# Substitutions in a nanobody against an Elusimicrobium minutum isomerase

The target is 1-(5-phosphoribosyl)-5-[(5-phosphoribosylamino)methylideneamino] imidazole-4-carboxamide isomerase from Elusimicrobium minutum.

Target sequence: MIIFPAIDILDGKCVRLFKGDFNKTTVYENDPVKTAKDFESQGSKYLHIVDLDGAKNPLNRQSEIIKRIALETELNIQTGGGIRSEEQIKDYLDNGVSSVIVGSMAAVEPEKAKGWIKTFGKERIVLSLDVNIVNNEPFVAAYGWQGSSGKNLFDLINGYTLQGLRVLCTDISRDGALQGPNIDLYKNVLNKCPGVELQASGGVAGLNDLIKLKETGVHGVIVGKALYERKFTLREALSI

Starting nanobody, numbered sequentially along the chain: EVQLVESGGGLVQAGGSLRLSCVASGIIIENAQMAWYRQPPGNERDWVATILNDRIAYADSVKGRFTVSRDNAKNTLYLQMNSLEPEDTATYYCWDKFNRIWGQGTLVTVSS

A model of the two together, with the target as the first chain:
Amino acid sequence: MIIFPAIDILDGKCVRLFKGDFNKTTVYENDPVKTAKDFESQGSKYLHIVDLDGAKNPLNRQSEIIKRIALETELNIQTGGGIRSEEQIKDYLDNGVSSVIVGSMAAVEPEKAKGWIKTFGKERIVLSLDVNIVNNEPFVAAYGWQGSSGKNLFDLINGYTLQGLRVLCTDISRDGALQGPNIDLYKNVLNKCPGVELQASGGVAGLNDLIKLKETGVHGVIVGKALYERKFTLREALSI
Amino acid sequence: EVQLVESGGGLVQAGGSLRLSCVASGIIIENAQMAWYRQPPGNERDWVATILNDRIAYADSVKGRFTVSRDNAKNTLYLQMNSLEPEDTATYYCWDKFNRIWGQGTLVTVSS
């Protein structure tokens, strides 16, 4: 299981939002490049970056900071936030980013997302499918969690070619909450969508949560708030 | 198969200069993200400089003293090291980020 330490960038700073609320922001570090190098020095080979400026408004993307992290580290970077075009994807991939995360477009315009997977390869595209649980069913959110796609998670995933499909799934209710991950969600995705390479996100509060996630068979886990709140070290997480 | 071969290391007095070379095969260096790293004796490997297209970045410890360049016709990466200090003593490695391939390294020793 790969550990992806997370950096969320807003106004050029490392932040965390409470459940995606831009009015509930905590700043942890003024320099995202410094944070990336610190994660690398602890032994990480992977980095997850969300451009919150780009997610809010794609015209305000903070791509230069992300490219600088790619230039100054050996990290395998996956990043997203407001990706709307093939040209934006190519620009990241040509500038040292390993994979590009496609969010709302994966749900709203799935044929376009499939076209990008065909163009760039499945290893270069990660579909970010964030969910609200309604009557025990996962429904995919859209537009930076401001709305619903109206689509069931499993039906949306099964609309793609599954073998080696890279999917990042967040339970929105657990993002930034330190209340434990939604283990059953990830078990159900792996059971109902066989062949996907699943990344879990949201709710990790301790090393035991990482052990439980590893036991589900997820390919990776995004770890953010628990690292910044010092619930465990990145070195400890990488040892799982 | 990608191969990177460093050369140009040696013993030099403090304040002196050296030029390191990294000859690449199996890639086109013009299109690659290439970097120099160094490993001081008994220490971890440190980033020195990176070149990708027209973008160049340097570690703070070497800014103004070191210059990275390439000769695309020779498929060769260079590191020009000026005003060398004893703290620059290390094995210097060439690195290709896209293929994640390291060279074998070349030793630079700066005497006081």
């Amino acid at each position: 299981m790969i550990i992806f330490p997370a950096i969320d960038i807003l106004d050029g700073k490392c932040v965390r939002l409470f459940k995606g609320d831009f009015n509930k922001t905590t700043v942890y570090e003024n320099d995202p490049v410094k944070t990336a190098k610190d994660f690398e020095s602890q032994g990480s080979k992977y980095l997850h970056i969300v451009d919150l400026d780009g997610a809010k408004n794609p015209l305000n993307r903070q791509s230069e900071i992300i490219k600088r992290i790619a230039l100054e580290t050996e990290l395998n970077i996956q990043t997203g936030g407001g990706i709307r075009s093939e040209e934006q994807i190519k620009d990241y991939l040509d500038n040292g980013v390993s994979s590009v995360i496609v969010g709302s477009m994966a749900a709203v315009e799935p044929e376009k997302a499939k076209g990008w997977i065909k163009t760039f390869g499945k290893e270069r595209i990660v579909l970010s499918l964030d969910v609200n649980i309604v009557n025990n069913e996962p429904f995919v959110a859209a537009y930076g969690w401001q709305g619903s796609s109206g689509k069931n998670l499993f039906d949306l995933i099964n609309g793609y070619t599954l073998q080696g499909l890279r999917v990042l799934c967040t339970d929105i209710s657990r993002d930034g909450a330190l209340q434990g991950p939604n283990i059953d969600l990830y078990k159900n995705v792996l059971n109902k969508c066989p062949g996907v390479e699943l990344q879990a996100s949201g709710g990790v509060a301790g090393l035991n949560d990482l052990i439980k996630l590893k036991e589900t068979g997820v390919h990776g886990v995004i770890v953010g708030k628990a690292l910044y709140e010092r619930k465990f070290t990145l070195r400890e997480a990488l040892s799982i | 198969e990608v191969q990177l071969v460093e050369s140009g290391g040696g013993l030099v007095q403090a304040g002196g200069s050296l030029r390191l070379s990294c000859v690449a095969s199996g890639i086109i260096i013009e299109n690659a993200q290439m970097a120099w790293y160094r490993q001081p004796p008994g220490n971890e490997r440190d980033w020195v400089a990176t070149i990708l297209n027209d973008r160049i970045a340097y570690a703070d410890s070497v800014k103004g003293r070191f210059t990275v360049s390439r000769d695309n016709a020779k498929n060769t990466l260079y590191l020009q090291m000026n005003s060398l200090e004893p703290e620059d003593t290390a094995t210097y490695y060439c690195w290709d980020k896209f293929n994640r391939i390291w060279g074998q390294g070349t030793l630079v020793t700066v005497s006081s």

Every structure and binding outcome here comes from computation, not from experimental measurement.

1. Problem: How is binding affected by p.Ile28Thr in the binder's CDR1?

Solution: It isn't, really, according to the prediction. Neither isoleucine nor the more polar threonine keeps a steady contact with the target, which probably explains the indifference. The starting design remains the parent sequence.

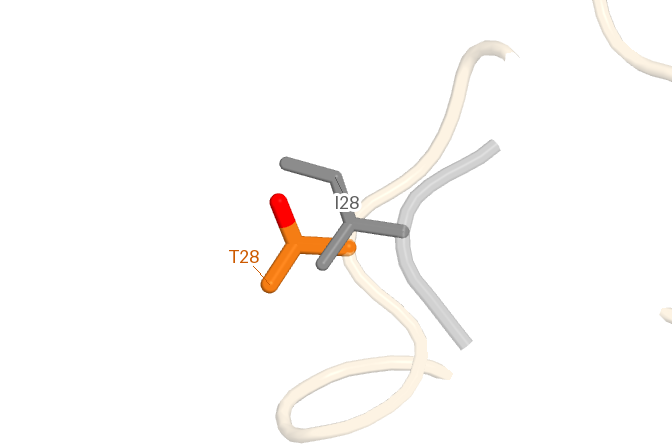
Close-up of p.Ile28Thr, with the old side chain gray and the new one orange; target residues, otherwise blue, are too distant to appear. Each close-up shows one of several predicted models, with close polar atoms joined by dashes; the text counts only contacts that most of the models share.

2. Problem: Do p.Ala32Arg in CDR1 and p.Leu52Asn and p.Arg55Gly in CDR2 together make the binder–target association less stable?

Solution: No, the modelled association becomes more stable, and this variant becomes the parent sequence. Where Ala32 has no lasting contact, Arg32 forms a salt bridge with target Asp94. Asn52 keeps leucine's packing against target Leu71 and Asn95 and adds a hydrogen bond to the Lys67 backbone. Gly55 only grazes target Leu71, giving up arginine's salt bridge with Glu64 but removing a positive charge beside Lys67.

The pose shifts: binder Gln33 gains contacts with target Asp94, Asn95 and Gly96, while binder Trp47 and Trp95 lose packing and Thr50 loses a hydrogen bond. This round alone cannot apportion the credit.

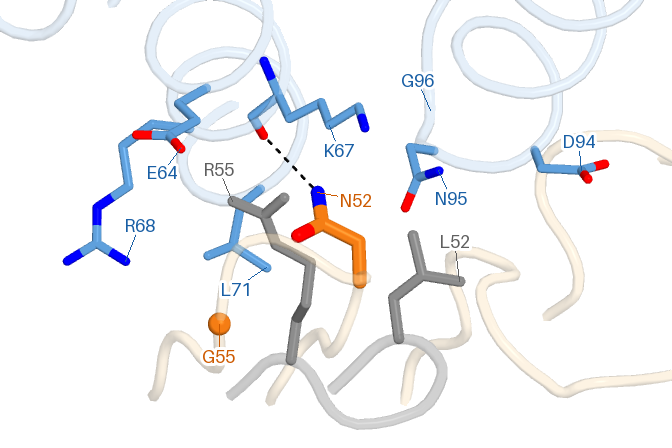
Close-up of p.Leu52Asn and p.Arg55Gly with target residues including Glu64, Lys67, Leu71 and Asn95.

3. Problem: If p.Arg32Thr, p.Gln33Leu and p.Gly55Pro were adopted, would they be worth keeping for binding purposes?

Solution: No, predicted binding declines sharply. Thr32 loses the salt bridge to target Asp94. Leu33 rests against target Leu71 and Asn95 but lacks glutamine's hydrogen bonds to the Ala70 and Asp94 backbones. Pro55 loses glycine's slight touch on target Leu71. The binder shifts, and its new framework bonds to target Thr73 and Glu74 apparently fail to compensate. No single substitution can be blamed.

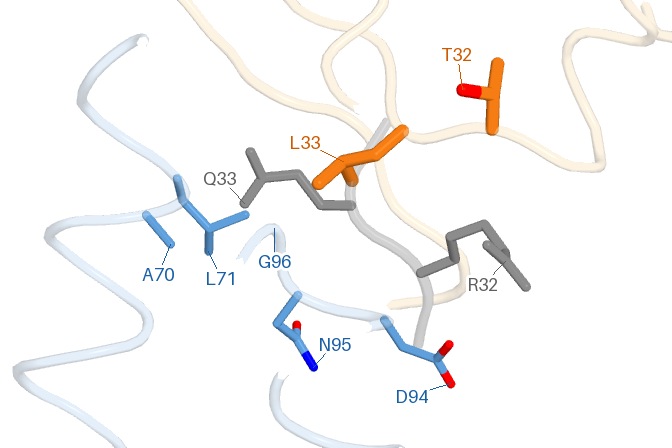
Close-up of p.Gln33Leu and p.Arg32Thr with target Ala70, Leu71, Asp94, Asn95 and Gly96.

4. Problem: Does p.Gly55Trp make the nanobody bind the target better?

Solution: No, it is predicted to bind far worse. The variant cannot be placed reliably, so its contacts are unknown. Glycine just brushes target Leu71, and tryptophan may crowd that helix or alter the binder's loop.

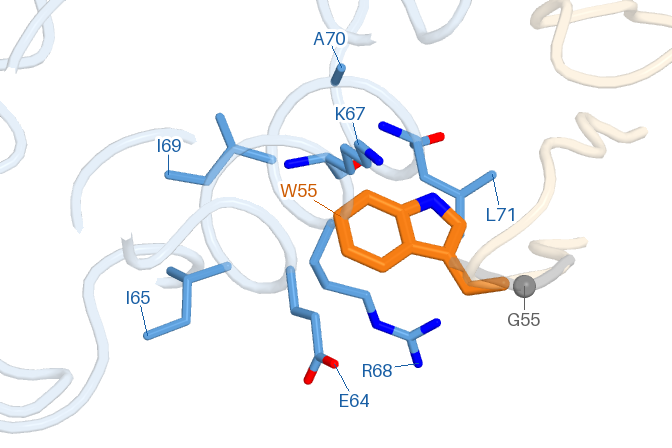
Close-up of p.Gly55Trp laid onto the parent pose, with target residues including Glu64, Lys67, Arg68 and Leu71.

5. Problem: How is binding affected by p.Gly55Arg?

Solution: Negatively, and by a large computed margin. Restored Arg55 regains its salt bridge with target Glu64 and packs against Leu71. However, the pose moves, and binder Arg32 and Gln33 lose their bonds to target Asp94. This reversal shows that Gly55 matters in the parent sequence, and suggests that an added salt bridge can cost more elsewhere than it supplies.

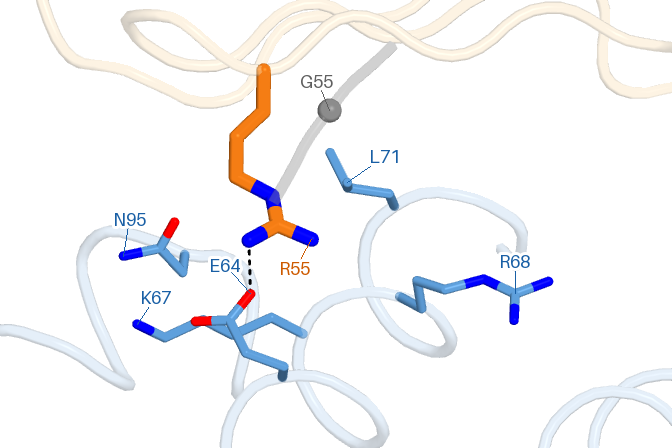
Close-up of p.Gly55Arg with target Glu64, Lys67, Arg68, Leu71 and Asn95.

6. Problem: Does p.Arg32His make the association less stable?

Solution: Yes, it is expected to become much less stable, and no dependable pose emerges. Histidine is shorter than arginine and mostly neutral, so it probably cannot sustain the salt bridge with target Asp94.

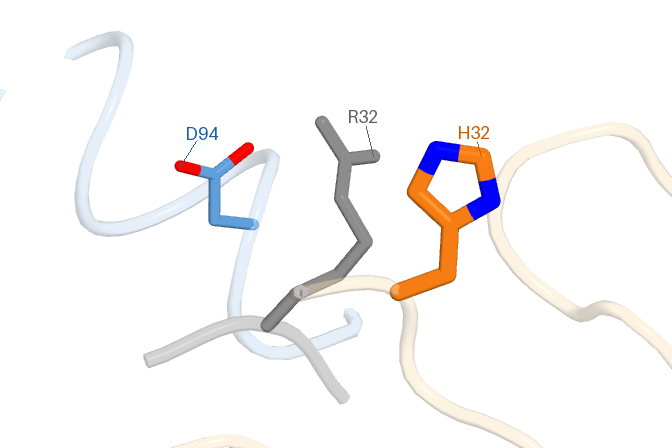
Close-up of p.Arg32His with target Asp94.

7. Problem: If p.Phe98Pro in CDR3 were adopted, would it be worth keeping?

Solution: Not especially; predicted binding barely changes. Proline retains the packing against target Leu93 and the backbone hydrogen bond to Arg124, while trading packing against Arg124 for Asp94. Binder Lys97 loses hydrogen bonds to the target's Leu75 and Gly96 backbones, apparently at little net cost. The parent sequence keeps Phe98.

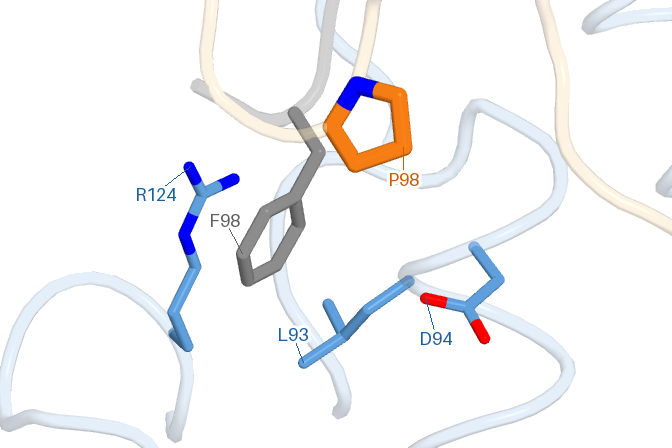
Close-up of p.Phe98Pro with target Leu93, Asp94 and Arg124.

8. Problem: Do p.Ile56Phe and p.Ala57Pro in CDR2, together with p.Phe98Trp, make the nanobody bind better?

Solution: No, modelled binding is much worse. In the parent sequence, Ile56 skims target Arg68 and Leu71, Ala57 sits against target Leu71 and Glu72, and Phe98 lies against target Leu93 and Arg124. Larger rings or a stiffer backbone might spoil this fit, but without a trustworthy pose the cause stays unresolved.

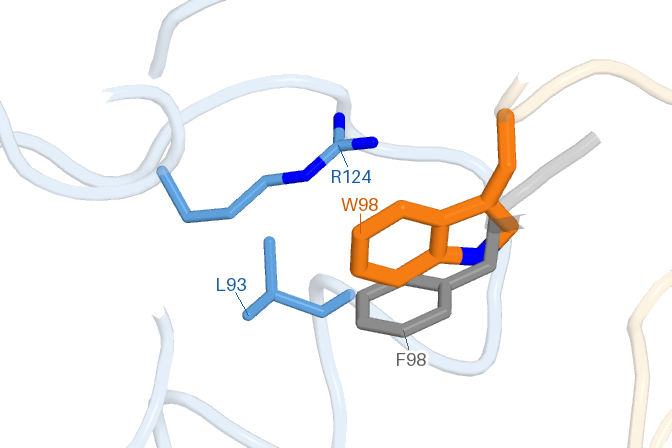
Close-up of p.Phe98Trp with target Leu93 and Arg124.

9. Problem: How is binding affected by p.Gly55Ser?

Solution: Very negatively, in the prediction, which finds no convincing placement. Glycine's faint contact with target Leu71 does not explain this. Since even small serine fails, the loop may need a backbone conformation that only glycine adopts easily.

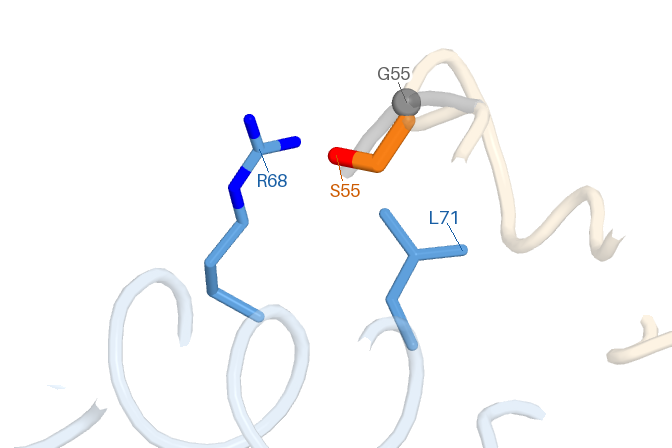
Close-up of p.Gly55Ser laid onto the parent pose, with target Arg68 and Leu71.

10. Problem: Does p.Ala57Glu make the association less stable?

Solution: Yes, computed stability falls steeply, and the pose becomes uncertain. Alanine's methyl group fits against target Leu71 and Glu72. Glutamate plausibly brings both excess bulk and a repelling negative charge to that spot.

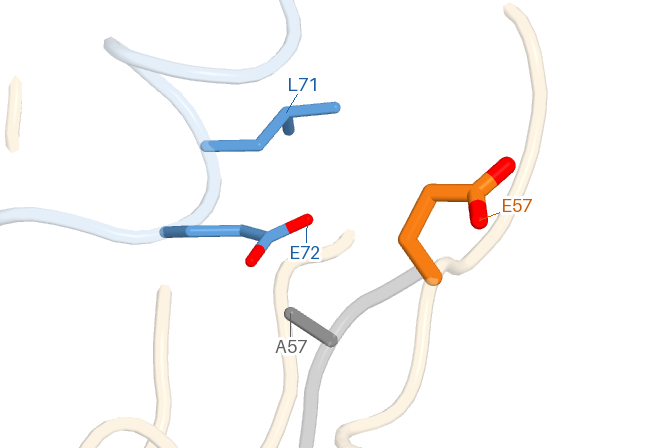
Close-up of p.Ala57Glu with target Leu71 and Glu72.

11. Problem: Would p.Arg32Leu be worth keeping for binding purposes?

Solution: No, predicted binding declines greatly, with no reliable pose to inspect. Nonpolar leucine cannot replace arginine's salt bridge to target Asp94. As with histidine, the likely deficit is a positive charge with enough reach.

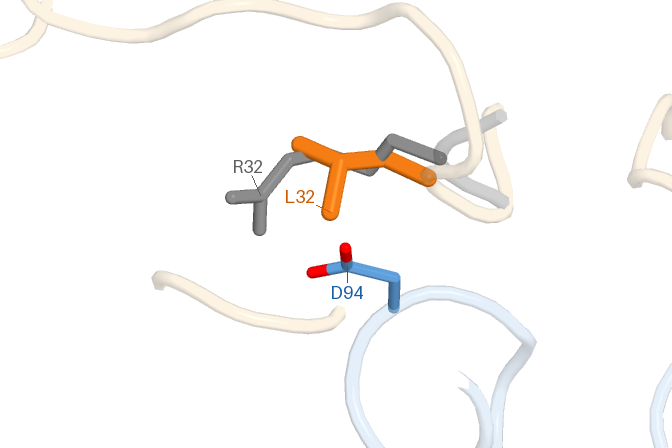
Close-up of p.Arg32Leu laid onto the parent pose, with target Asp94.

12. Problem: Do p.Asn31Phe in CDR1, p.Thr50Asp in CDR2 and p.Phe98Tyr in CDR3 make the nanobody bind better?

Solution: No, it is expected to bind far worse. In the parent sequence, Asn31 lightly meets target Asp94 and Asn95, Thr50 leans on target Leu71, and Phe98 contacts target Leu93 and Arg124. Placing aspartate against a leucine could be costly, but the variant has no settled pose and the substitutions' effects cannot be separated.

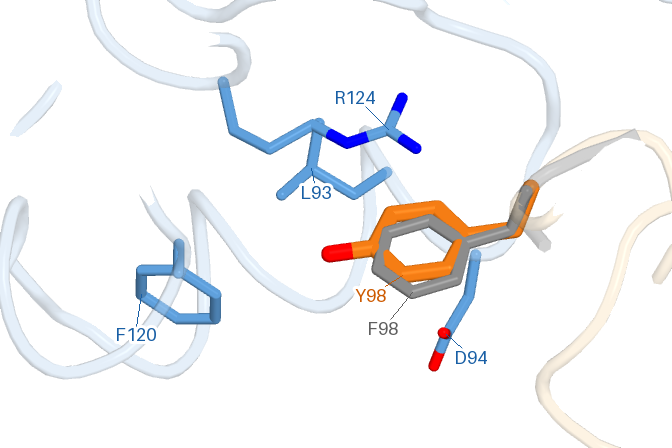
Close-up of p.Phe98Tyr laid onto the parent pose, with target Leu93, Asp94, Phe120 and Arg124.

13. Problem: How is binding affected by p.Asn53Ser in CDR2?

Solution: Positively, the prediction says. Asn53 packs against target Asn95 and bonds to it through the binder backbone. Ser53 keeps that bond and adds hydrogen bonds to target Lys67 and Asn95, suggesting that its short hydroxyl side chain is better positioned for these polar partners. Ser53 joins the parent sequence.

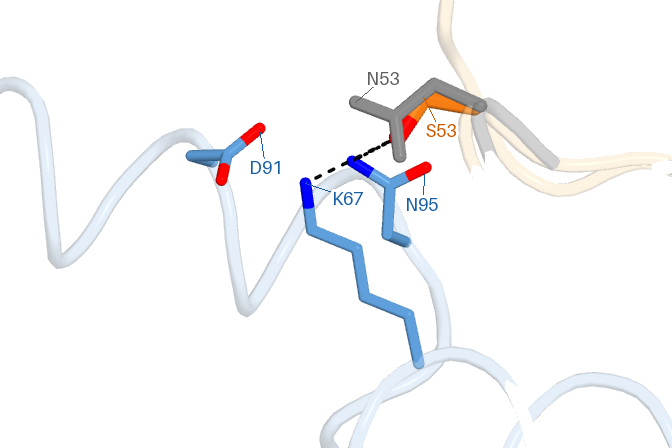
Close-up of p.Asn53Ser with target Lys67, Asp91 and Asn95.

14. Problem: Does p.Asp54Val in CDR2 make the association less stable?

Solution: No, the modelled association becomes more stable. Valine gives up aspartate's salt bridge with target Arg68 but still packs against Lys67 and Arg68, adding contact with Glu64 and a backbone hydrogen bond to Arg68. Binder Asn52 also gains a hydrogen bond to the target's Asn95 backbone. Valine may suit the nonpolar stems of these charged side chains while removing a negative charge near target Glu64. Val54 is carried forward.

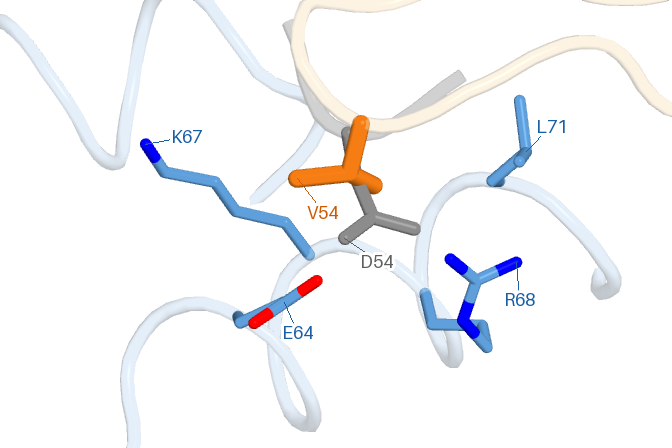
Close-up of p.Asp54Val with target Glu64, Lys67, Arg68 and Leu71.

15. Problem: If p.Gly55Tyr were adopted, would it be worth keeping?

Solution: No, predicted binding drops sharply. Where glycine hardly reaches target Leu71, tyrosine packs against both it and Arg68. Yet binder Val54 loses its packing and hydrogen bond with target Arg68, and binder Asn52 loses its bond to the target's Asn95 backbone. Replacing glycine again seems to disturb the loop's fit.

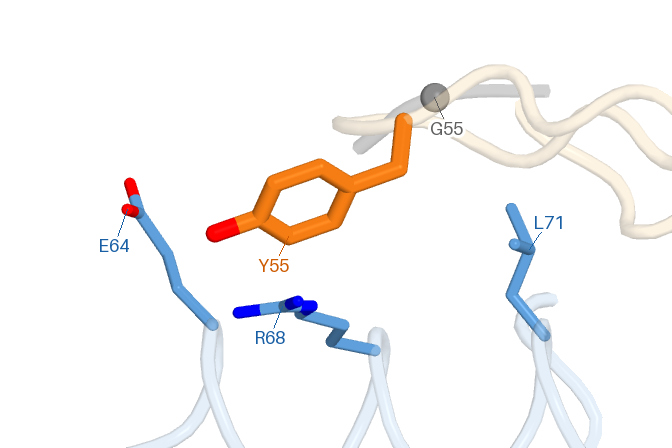
Close-up of p.Gly55Tyr with target Glu64, Arg68 and Leu71.

The best design overall comes from round 14 and is predicted to bind far better than the start, with a confidently modelled interface. It carries p.Ala32Arg, p.Leu52Asn, p.Asn53Ser, p.Asp54Val and p.Arg55Gly.

Final sequence: EVQLVESGGGLVQAGGSLRLSCVASGIIIENRQMAWYRQPPGNERDWVATINSVGIAYADSVKGRFTVSRDNAKNTLYLQMNSLEPEDTATYYCWDKFNRIWGQGTLVTVSS

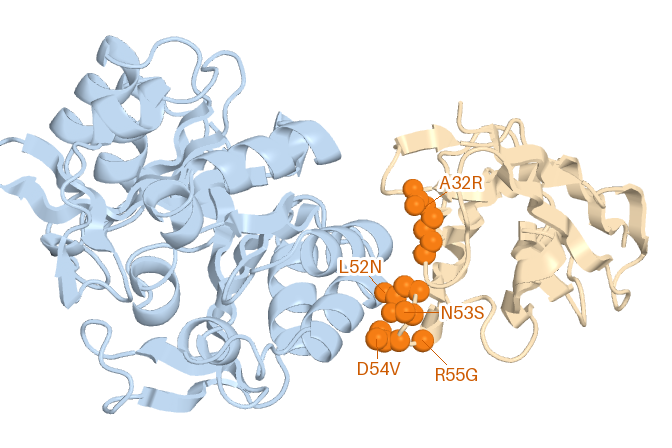
The whole final complex, with the target pale blue, the binder pale orange and side chains that differ from the start as orange spheres.

For this target, the predictions favor a long, positive side chain at binder position 32 to pair with target Asp94, beside Gln33 bonding to the target backbone. In CDR2 they favor compact hydrogen bonders at 52 and 53 for target Lys67 and Asn95, valine at 54 against target Glu64, Lys67 and Arg68, and glycine at 55. Small, uncharged binder Thr50 and Ala57 cover target Leu71, while binder Tyr37 and Lys97 bond to target loops. Binder position 98 accepts phenylalanine or proline against target Leu93. The predictions disfavor removing the charge at binder position 32, placing glutamate at 57, and replacing Gly55, even with a residue that makes more contacts of its own.